Scientist: The target is arsenate reductase from Uliginosibacterium sp.: MAMTTIYGIKNCDTMRKAFSWLDARRQSYTFIDFKKSPPSRQLLEEWLGRASWQQLINSKGTTWRKLPESDKLGLNSESACQLMLAHPSLIKRPILASGKAFVIGFDQAAYLSIFGDEDA

The starting nanobody, numbered sequentially along its chain, is: QVQLVESGGGLVQPGGSLRLSCAASGFTSSFRYMAWFRQAPGKEREGVSWLRLSDGSTTYVDSVKDRFTISRHNANNTVYLQMNMLKPEDTAIYYCAALRELSYSDVIVFIWYWGQGTQVTVSS

Folding the sequences together gives this model.
């Protein structure tokens, strides 16, 4: 049985939709709250092996807008990793890791493509 | 349907060489990478080498850099791993893998497909 871990911030509308979808399909999962258990450097490096930093960082949120402009210019994988370590709320949510799949965001069709094919 | 079939594993002495092959079928334009992973007994599966399908660029973990070479034969849709200067710590089951990237509006799904694996044993 594949382990399913979902990461994000508790009490967010998108997180609640993801939880409800998973619960309705009786999927076992572990939830990791970014604010209580911020991702380690090792975990972020693993994620950066799967997705680009541009795909991982939420550049439309309040945390991003409050950053000094110097911190946002000239970003690369290393400096983006440091930024996410310092400000976990920059990371898009939910992040779902389940067996073969790694998903940034919540979409019912996306989740169905992962869990619908593997539940048989 | 995506299928990955590895071959070329075996028993080799330290310092020796092996060439692994991965026959791939069922690929579409949504595939981004082909890669080799390995899993030693009692350890987690770890990445070894990656080949980006769009431009052919390659990446290696430090422990195999300058000893292993990932390459691709376009006509056969076959990916190779040339392993030179093999060490006992290279002993593992080697898996061919492919990364599919799918977009659903602003949501991205990354899916790794795996072959069945081929055993490499390096011992005297």
């Amino acid at each position: 049985m594949a382990m399913t871990t979902i990461y994000g911030i508790k009490n967010c509308d998108t997180m609640r939709k993801a939880f409800s979808w998973l619960d309705a399909r009786r999927q076992s999962y572990t939830f990791i709250d970014f604010k209580k258990s911020p991702p380690s450097r090792q975990l972020l490096e693993e994620w950066l092996g799967r997705a680009s930093w541009q795909q991982l960082i939420n550049s439309k949120g309040t945390t991003w807008r409050k950053l000094p402009e110097s911190d946002k210019l000239g970003l690369n994988s290393e400096s983006a990793c440091q930024l996410m370590l310092a400000h976990p709320s920059l990371i898009k949510r939910p992040i779902l890791a389940s067996g073969k799949a790694f998903v940034i965001g919540f979409d019912q069709a996306a989740y169905l493509s992962i869990f619908g094919d593997e539940d048989a | 349907q995506v299928q990955l079939v590895e071959s070329g594993g075996g028993l080799v002495q330290p310092g020796g060489s092996l060439r692994l092959s991965c026959a791939a079928s069922g690929f579409t334009s949504s595939f981004r990478y082909m890669a080799w992973f390995r899993q030693a007994p009692g350890k987690e599966r770890e990445g070894v080498s990656w080949l980006r399908l769009s431009d052919g660029s390659t990446t290696y973990v430090d422990s195999v850099k300058d000893r292993f070479t990932i390459s691709r034969h376009n006509a056969n849709n076959t990916v190779y791993l040339q392993m030179n200067m093999l060490k006992p710590e290279d002993t593992a089951i080697y898996y061919c893998a492919a990364l599919r990237e799918l977009s659903y509006s602003d949501v991205i799904v990354f899916i790794w497909y795996w072959g069945q694996g081929t055993q490499v044993t390096v011992s005297s």

Colleague: Every structure and mutation effect here is inferred from computer predictions rather than measured.

Scientist: In what direction, if any, would Val107Pro in the binder's CDR3 move binding?

Colleague: Sharply downward, by prediction. Val107 rests against target Gly105, Phe106 and Asp107, while the proline variant cannot be placed reliably. Proline may distort the neighboring backbone, where binder Ile108 hydrogen-bonds to target Ile104.

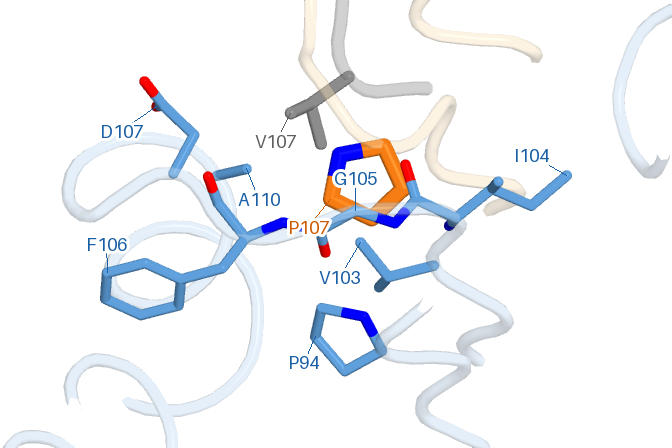
Val107Pro overlaid on the earlier pose near target Gly105, Phe106 and Asp107, with the old side chain gray, the new one orange and target residues blue. Only one of the repeated predictions is pictured each time, with dashes for its possible hydrogen bonds; the text goes by what most predictions agree on, which may be fewer bonds.

Scientist: Sort Val107Asn into one of three bins: stronger binder, weaker binder, or no change.

Colleague: Predicted much weaker, with no dependable docking. Asparagine is close to valine in size, but its polar amide probably substitutes poorly for valine's branched, nonpolar surface.

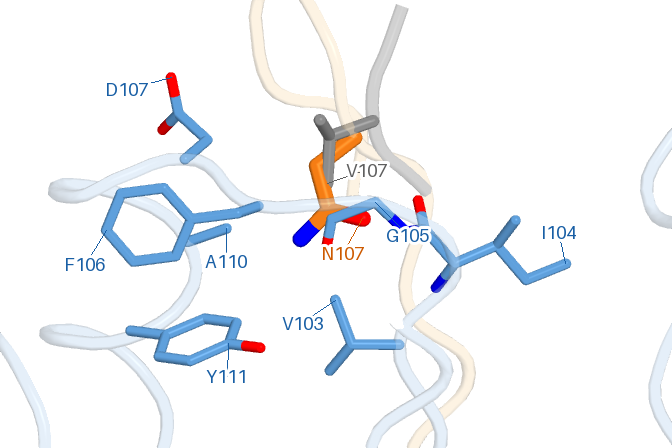
Val107Asn overlaid on the earlier pose near target Gly105, Phe106 and Asp107.

Scientist: Would Val109Phe hurt how this binder sticks to the target?

Colleague: Yes, it's predicted to hurt badly. This CDR3 valine nestles against target Val103, Ala110 and Ile114. With phenylalanine, no convincing complex emerges, suggesting that this hydrophobic patch lacks room for a ring.

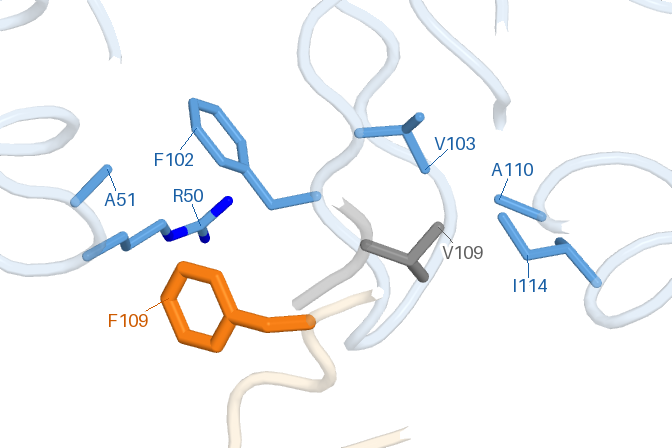
Val109Phe with target Val103, Ala110 and Ile114.

Scientist: Is binding enhanced by the Val107Arg variant?

Colleague: No, predicted binding is diminished, and the binder's placement becomes uncertain. Arginine could in principle pair with target Asp107, but a long, flexible chain seems unable to replace valine's compact fit.

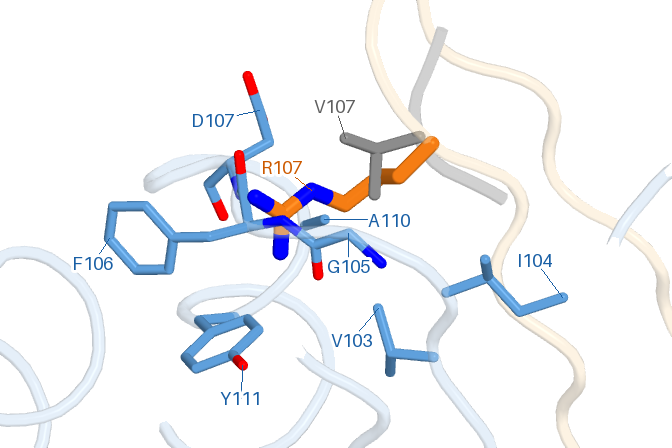
Val107Arg overlaid on the earlier pose near target Phe106 and Asp107.

Scientist: Does Glu101Arg push affinity up or down?

Colleague: Down, in the model. This CDR3 glutamate only grazes target Gln55, and the arginine variant has no trustworthy placement. Charge reversal may matter, but so slight a contact doesn't explain the loss.

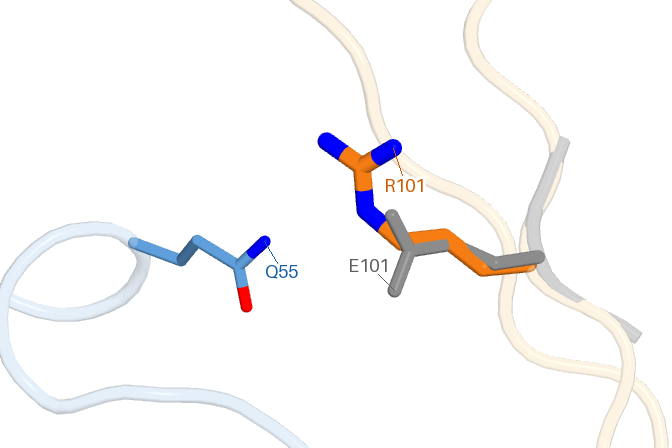
Glu101Arg with target Gln55.

Scientist: Is Trp112Ala something I'd regret ordering, binding-wise?

Colleague: No, predicted binding improves, and it becomes the running best. Both residues at this CDR3 position make a backbone-to-backbone hydrogen bond with target Lys100. That bond needs no particular side chain, so shedding the bulky ring may let the chains settle together more easily.

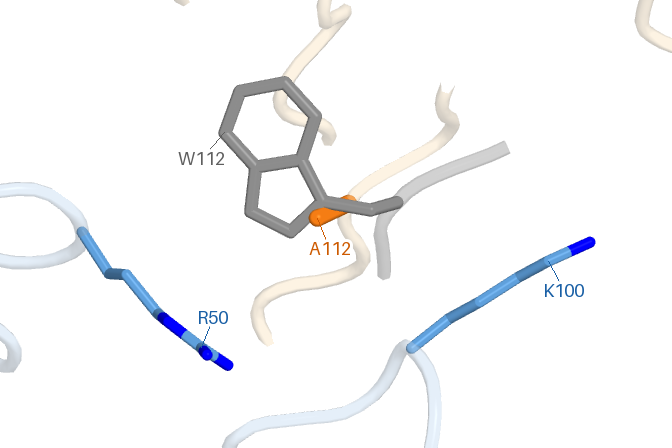
Trp112Ala with target Arg50 and Lys100.

Scientist: Building on that, which way, if any, would Ser105Asn move binding?

Colleague: Predicted binding stays about level. The CDR3 serine just brushes target Asp107, whereas asparagine hydrogen-bonds to it, perhaps merely replacing bonds to water. The running best keeps serine.

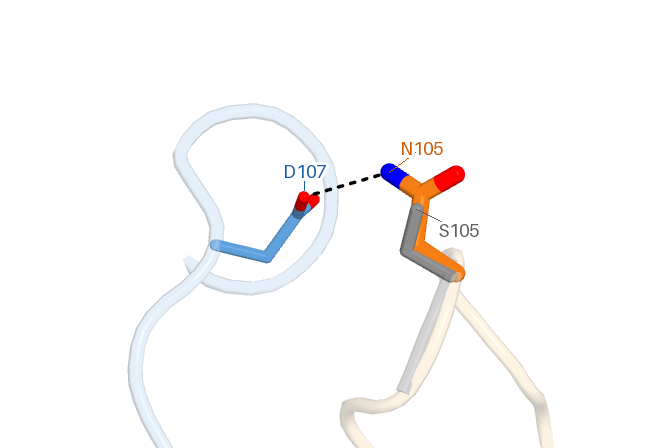
Ser105Asn with target Asp107.

Scientist: Which bin does Ile111Asp belong in: stronger, weaker or unchanged?

Colleague: Much weaker, as computed. The CDR3 isoleucine leans on target Lys100. Aspartate might seem a natural partner for lysine, yet no reliable complex results, suggesting that nonpolar contact matters more here than opposite charge.

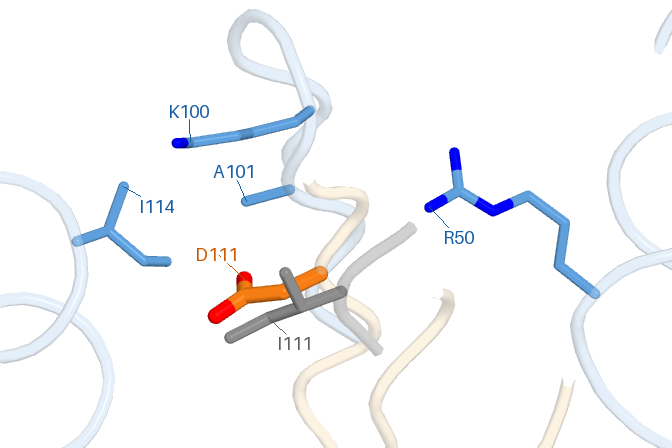
Ile111Asp with target Lys100 and Ala101.

Scientist: Would Tyr33Val, in CDR1, hurt the binder's grip?

Colleague: No, it's predicted to help greatly, and it joins Trp112Ala in the running best. Tyrosine had no consistent target contact, and valine only skims target Gly49 and Arg50, but the binder shifts position. Its CDR2 residues Trp50 and Thr59 now meet target Glu46 and Gly49, respectively, and framework Asp62 gains a backbone hydrogen bond with target Glu45.

In exchange, binder Val109 leaves target Ala110, and binder Phe110 leaves target Gln55 and Ile104. The smaller side chain plausibly lets the nanobody settle against the helix bearing target Glu45, Glu46 and Gly49.

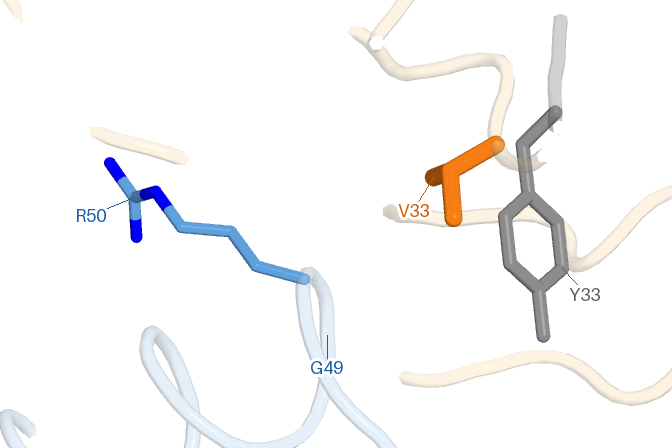
Tyr33Val with target Gly49 and Arg50.

Scientist: On that background, does Glu101Asn enhance binding?

Colleague: No, modelled binding is greatly diminished. In the running best, Glu101 hydrogen-bonds to target Gln55, which the shorter, neutral asparagine apparently cannot hold. Binder Thr59 and Ile111 also lose their contacts with target Gly49 and Ala101.

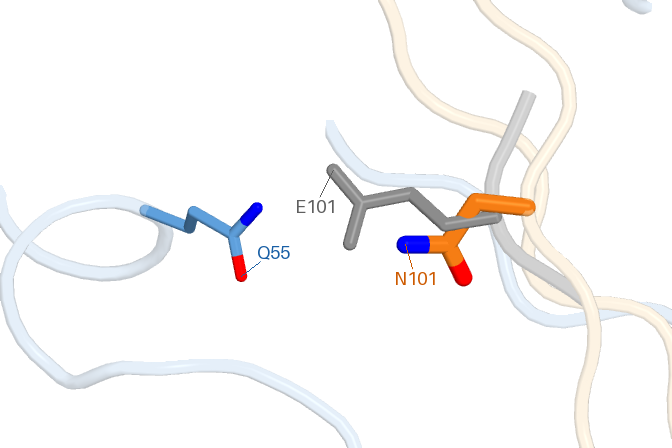
Glu101Asn with target Gln55.

Scientist: What's your view on Ile111Tyr: affinity up or down?

Colleague: Down, the prediction says. Ile111 now sits against target Ala101, while tyrosine makes only glancing contact with it and Lys100. Binder Asp62 also loses its bond to target Glu45. A larger side chain doesn't seem to fit more closely.

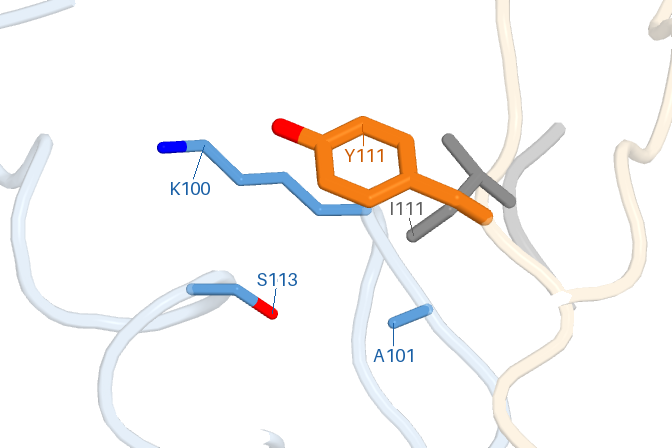
Ile111Tyr with target Lys100, Ala101 and Ser113.

Scientist: Would I regret ordering Ile111Ser?

Colleague: Probably; predicted binding gets much worse. Serine scarcely reaches target Lys100 and Ala101, likely being too small and polar to replace isoleucine. Binder Phe37 gains contact with target Arg50, but binder Tyr104 loses its hydrogen bond to target Ser113.

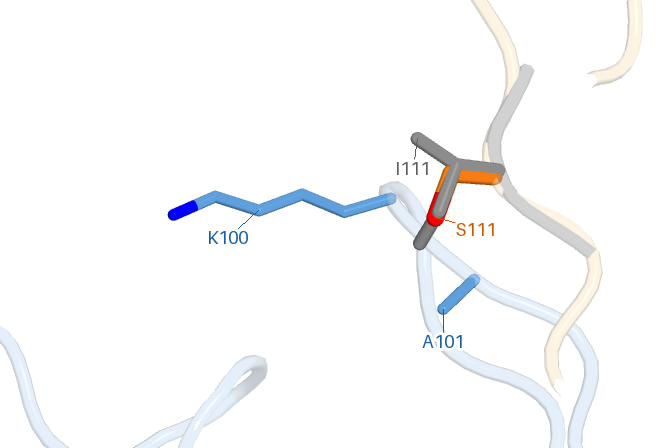
Ile111Ser with target Lys100 and Ala101.

Scientist: In what direction, if any, would Arg52Thr in CDR2 move binding?

Colleague: Downward, as modelled. Arg52 hydrogen-bonds to the backbone of target Arg50 and Ala51. Threonine, presumably too short, keeps no lasting contact, and binder Thr59 comes away from target Gly49.

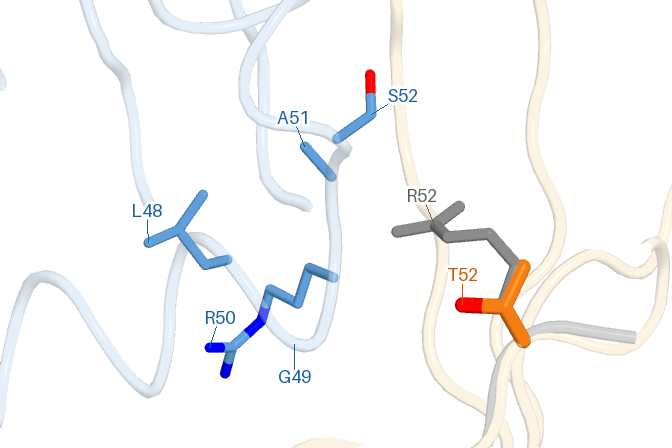
Arg52Thr with target Gly49, Arg50 and Ala51.

Scientist: How would you sort Leu99Gln: stronger, weaker or no change?

Colleague: Weaker, by prediction. This CDR3 leucine lies against target Arg50. Glutamine keeps that contact and adds hydrogen bonds to the arginine's backbone and side chain. However, binder Phe110 leaves that arginine, binder Asp62 loses target Glu45, and the older contacts of binder Val109 and Phe110 return. The added bonds may come at the expense of the wider fit.

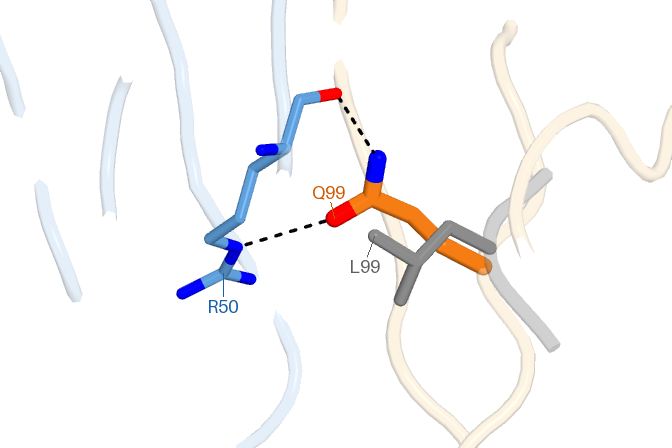
Leu99Gln with target Arg50.

Scientist: Would Leu99Lys hurt how it sticks?

Colleague: Yes, it's expected to hurt severely. Lysine bonds to the backbone of target Arg50 but gives up leucine's packing, and the two positive charges may repel. Binder Trp50 and Thr59 also lose their hold on the target helix.

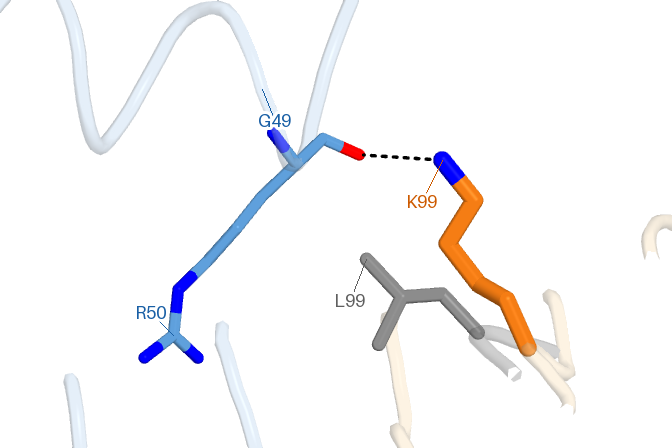
Leu99Lys with target Gly49 and Arg50.

Scientist: Is binding enhanced by Arg52Tyr?

Colleague: No, computed binding falls steeply. Tyrosine keeps neither of arginine's bonds to the target backbone, and the contacts gained in the Tyr33Val round disappear while the older ones return. Bulk alone apparently cannot replace arginine's multiple hydrogen-bond donors.

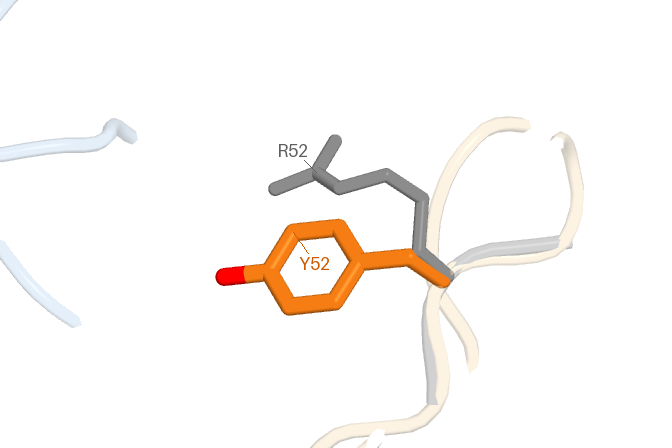
Arg52Tyr with the old binder overlaid on the new pose and no target residue close enough to draw.

Scientist: Would you expect Val107Thr to push affinity up or down?

Colleague: Neither, it seems from the prediction, so valine stays. Threonine preserves the contacts with target Gly105, Phe106 and Asp107 and adds a hydrogen bond to the Phe106 backbone. Unlike proline, asparagine and arginine, it shares valine's beta-branched shape, which is probably what this position needs.

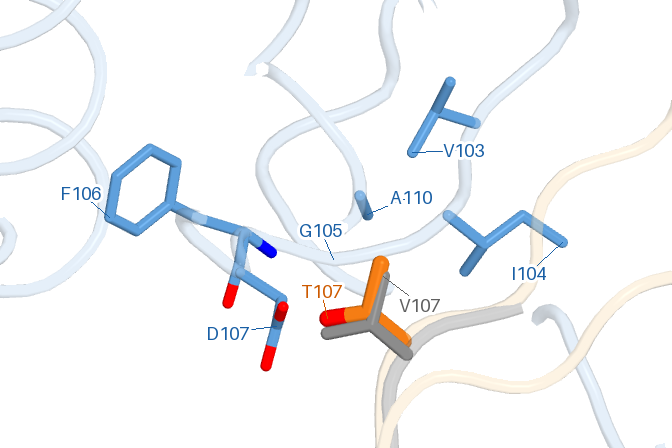
Val107Thr with target Gly105, Phe106 and Asp107.

Scientist: Is Ala112Met an order I'd regret?

Colleague: Probably; modelled binding gets worse. The backbone bond to target Lys100 survives, but alanine's packing against that residue is lost, as are the helix contacts of binder Trp50 and Thr59. As with tryptophan, bulk seems unwelcome here.

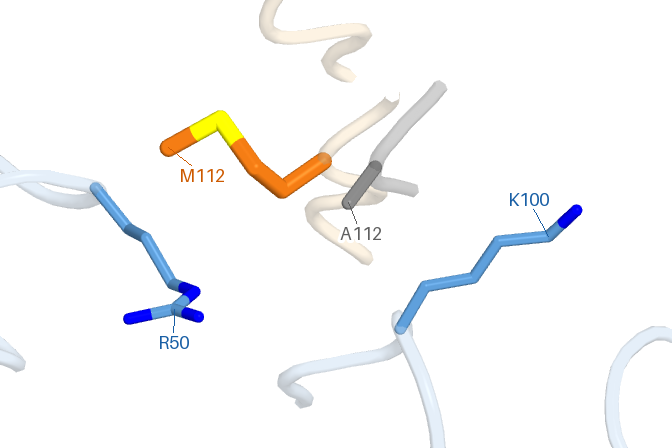
Ala112Met with target Arg50 and Lys100.

Scientist: Which design comes out best overall?

Colleague: Tyr33Val+Trp112Ala, predicted with a confident interface to bind far better than the start: QVQLVESGGGLVQPGGSLRLSCAASGFTSSFRVMAWFRQAPGKEREGVSWLRLSDGSTTYVDSVKDRFTISRHNANNTVYLQMNMLKPEDTAIYYCAALRELSYSDVIVFIAYWGQGTQVTVSS

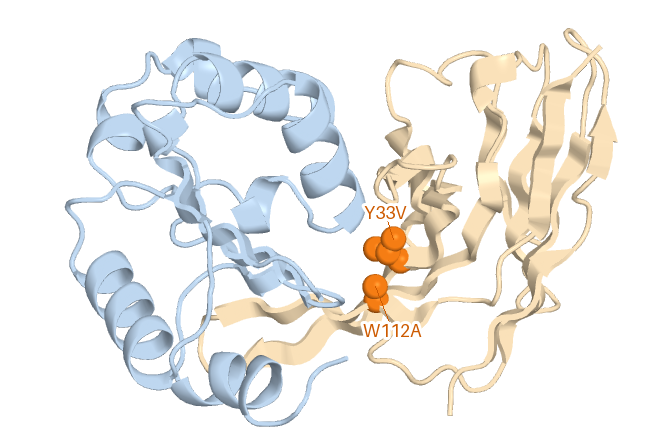
The final complex, with the target pale blue, the binder pale orange and the Tyr33Val+Trp112Ala side chains as orange spheres.

Scientist: So what does this target want from a binder?

Colleague: The predictions favor a CDR3 that pairs along the target's strand, with binder Ile108, Phe110 and Ala112 bonding backbone-to-backbone with target Ile104, Phe102 and Lys100. They favor valine or threonine at binder position 107, compact valine at 109, isoleucine at 111, and small side chains at 33 and 112.

Around that core, the preferred pose has binder Trp50, Thr59 and nonpolar Leu99 against the target helix, binder Arg52 bonding to the target backbone, and binder Glu101 reaching target Gln55. The predictions disfavor added bulk at 109 or 112, polar replacements at 99 or 111, and giving up Arg52 or Glu101. An extra hydrogen bond alone is no promise of better predicted binding.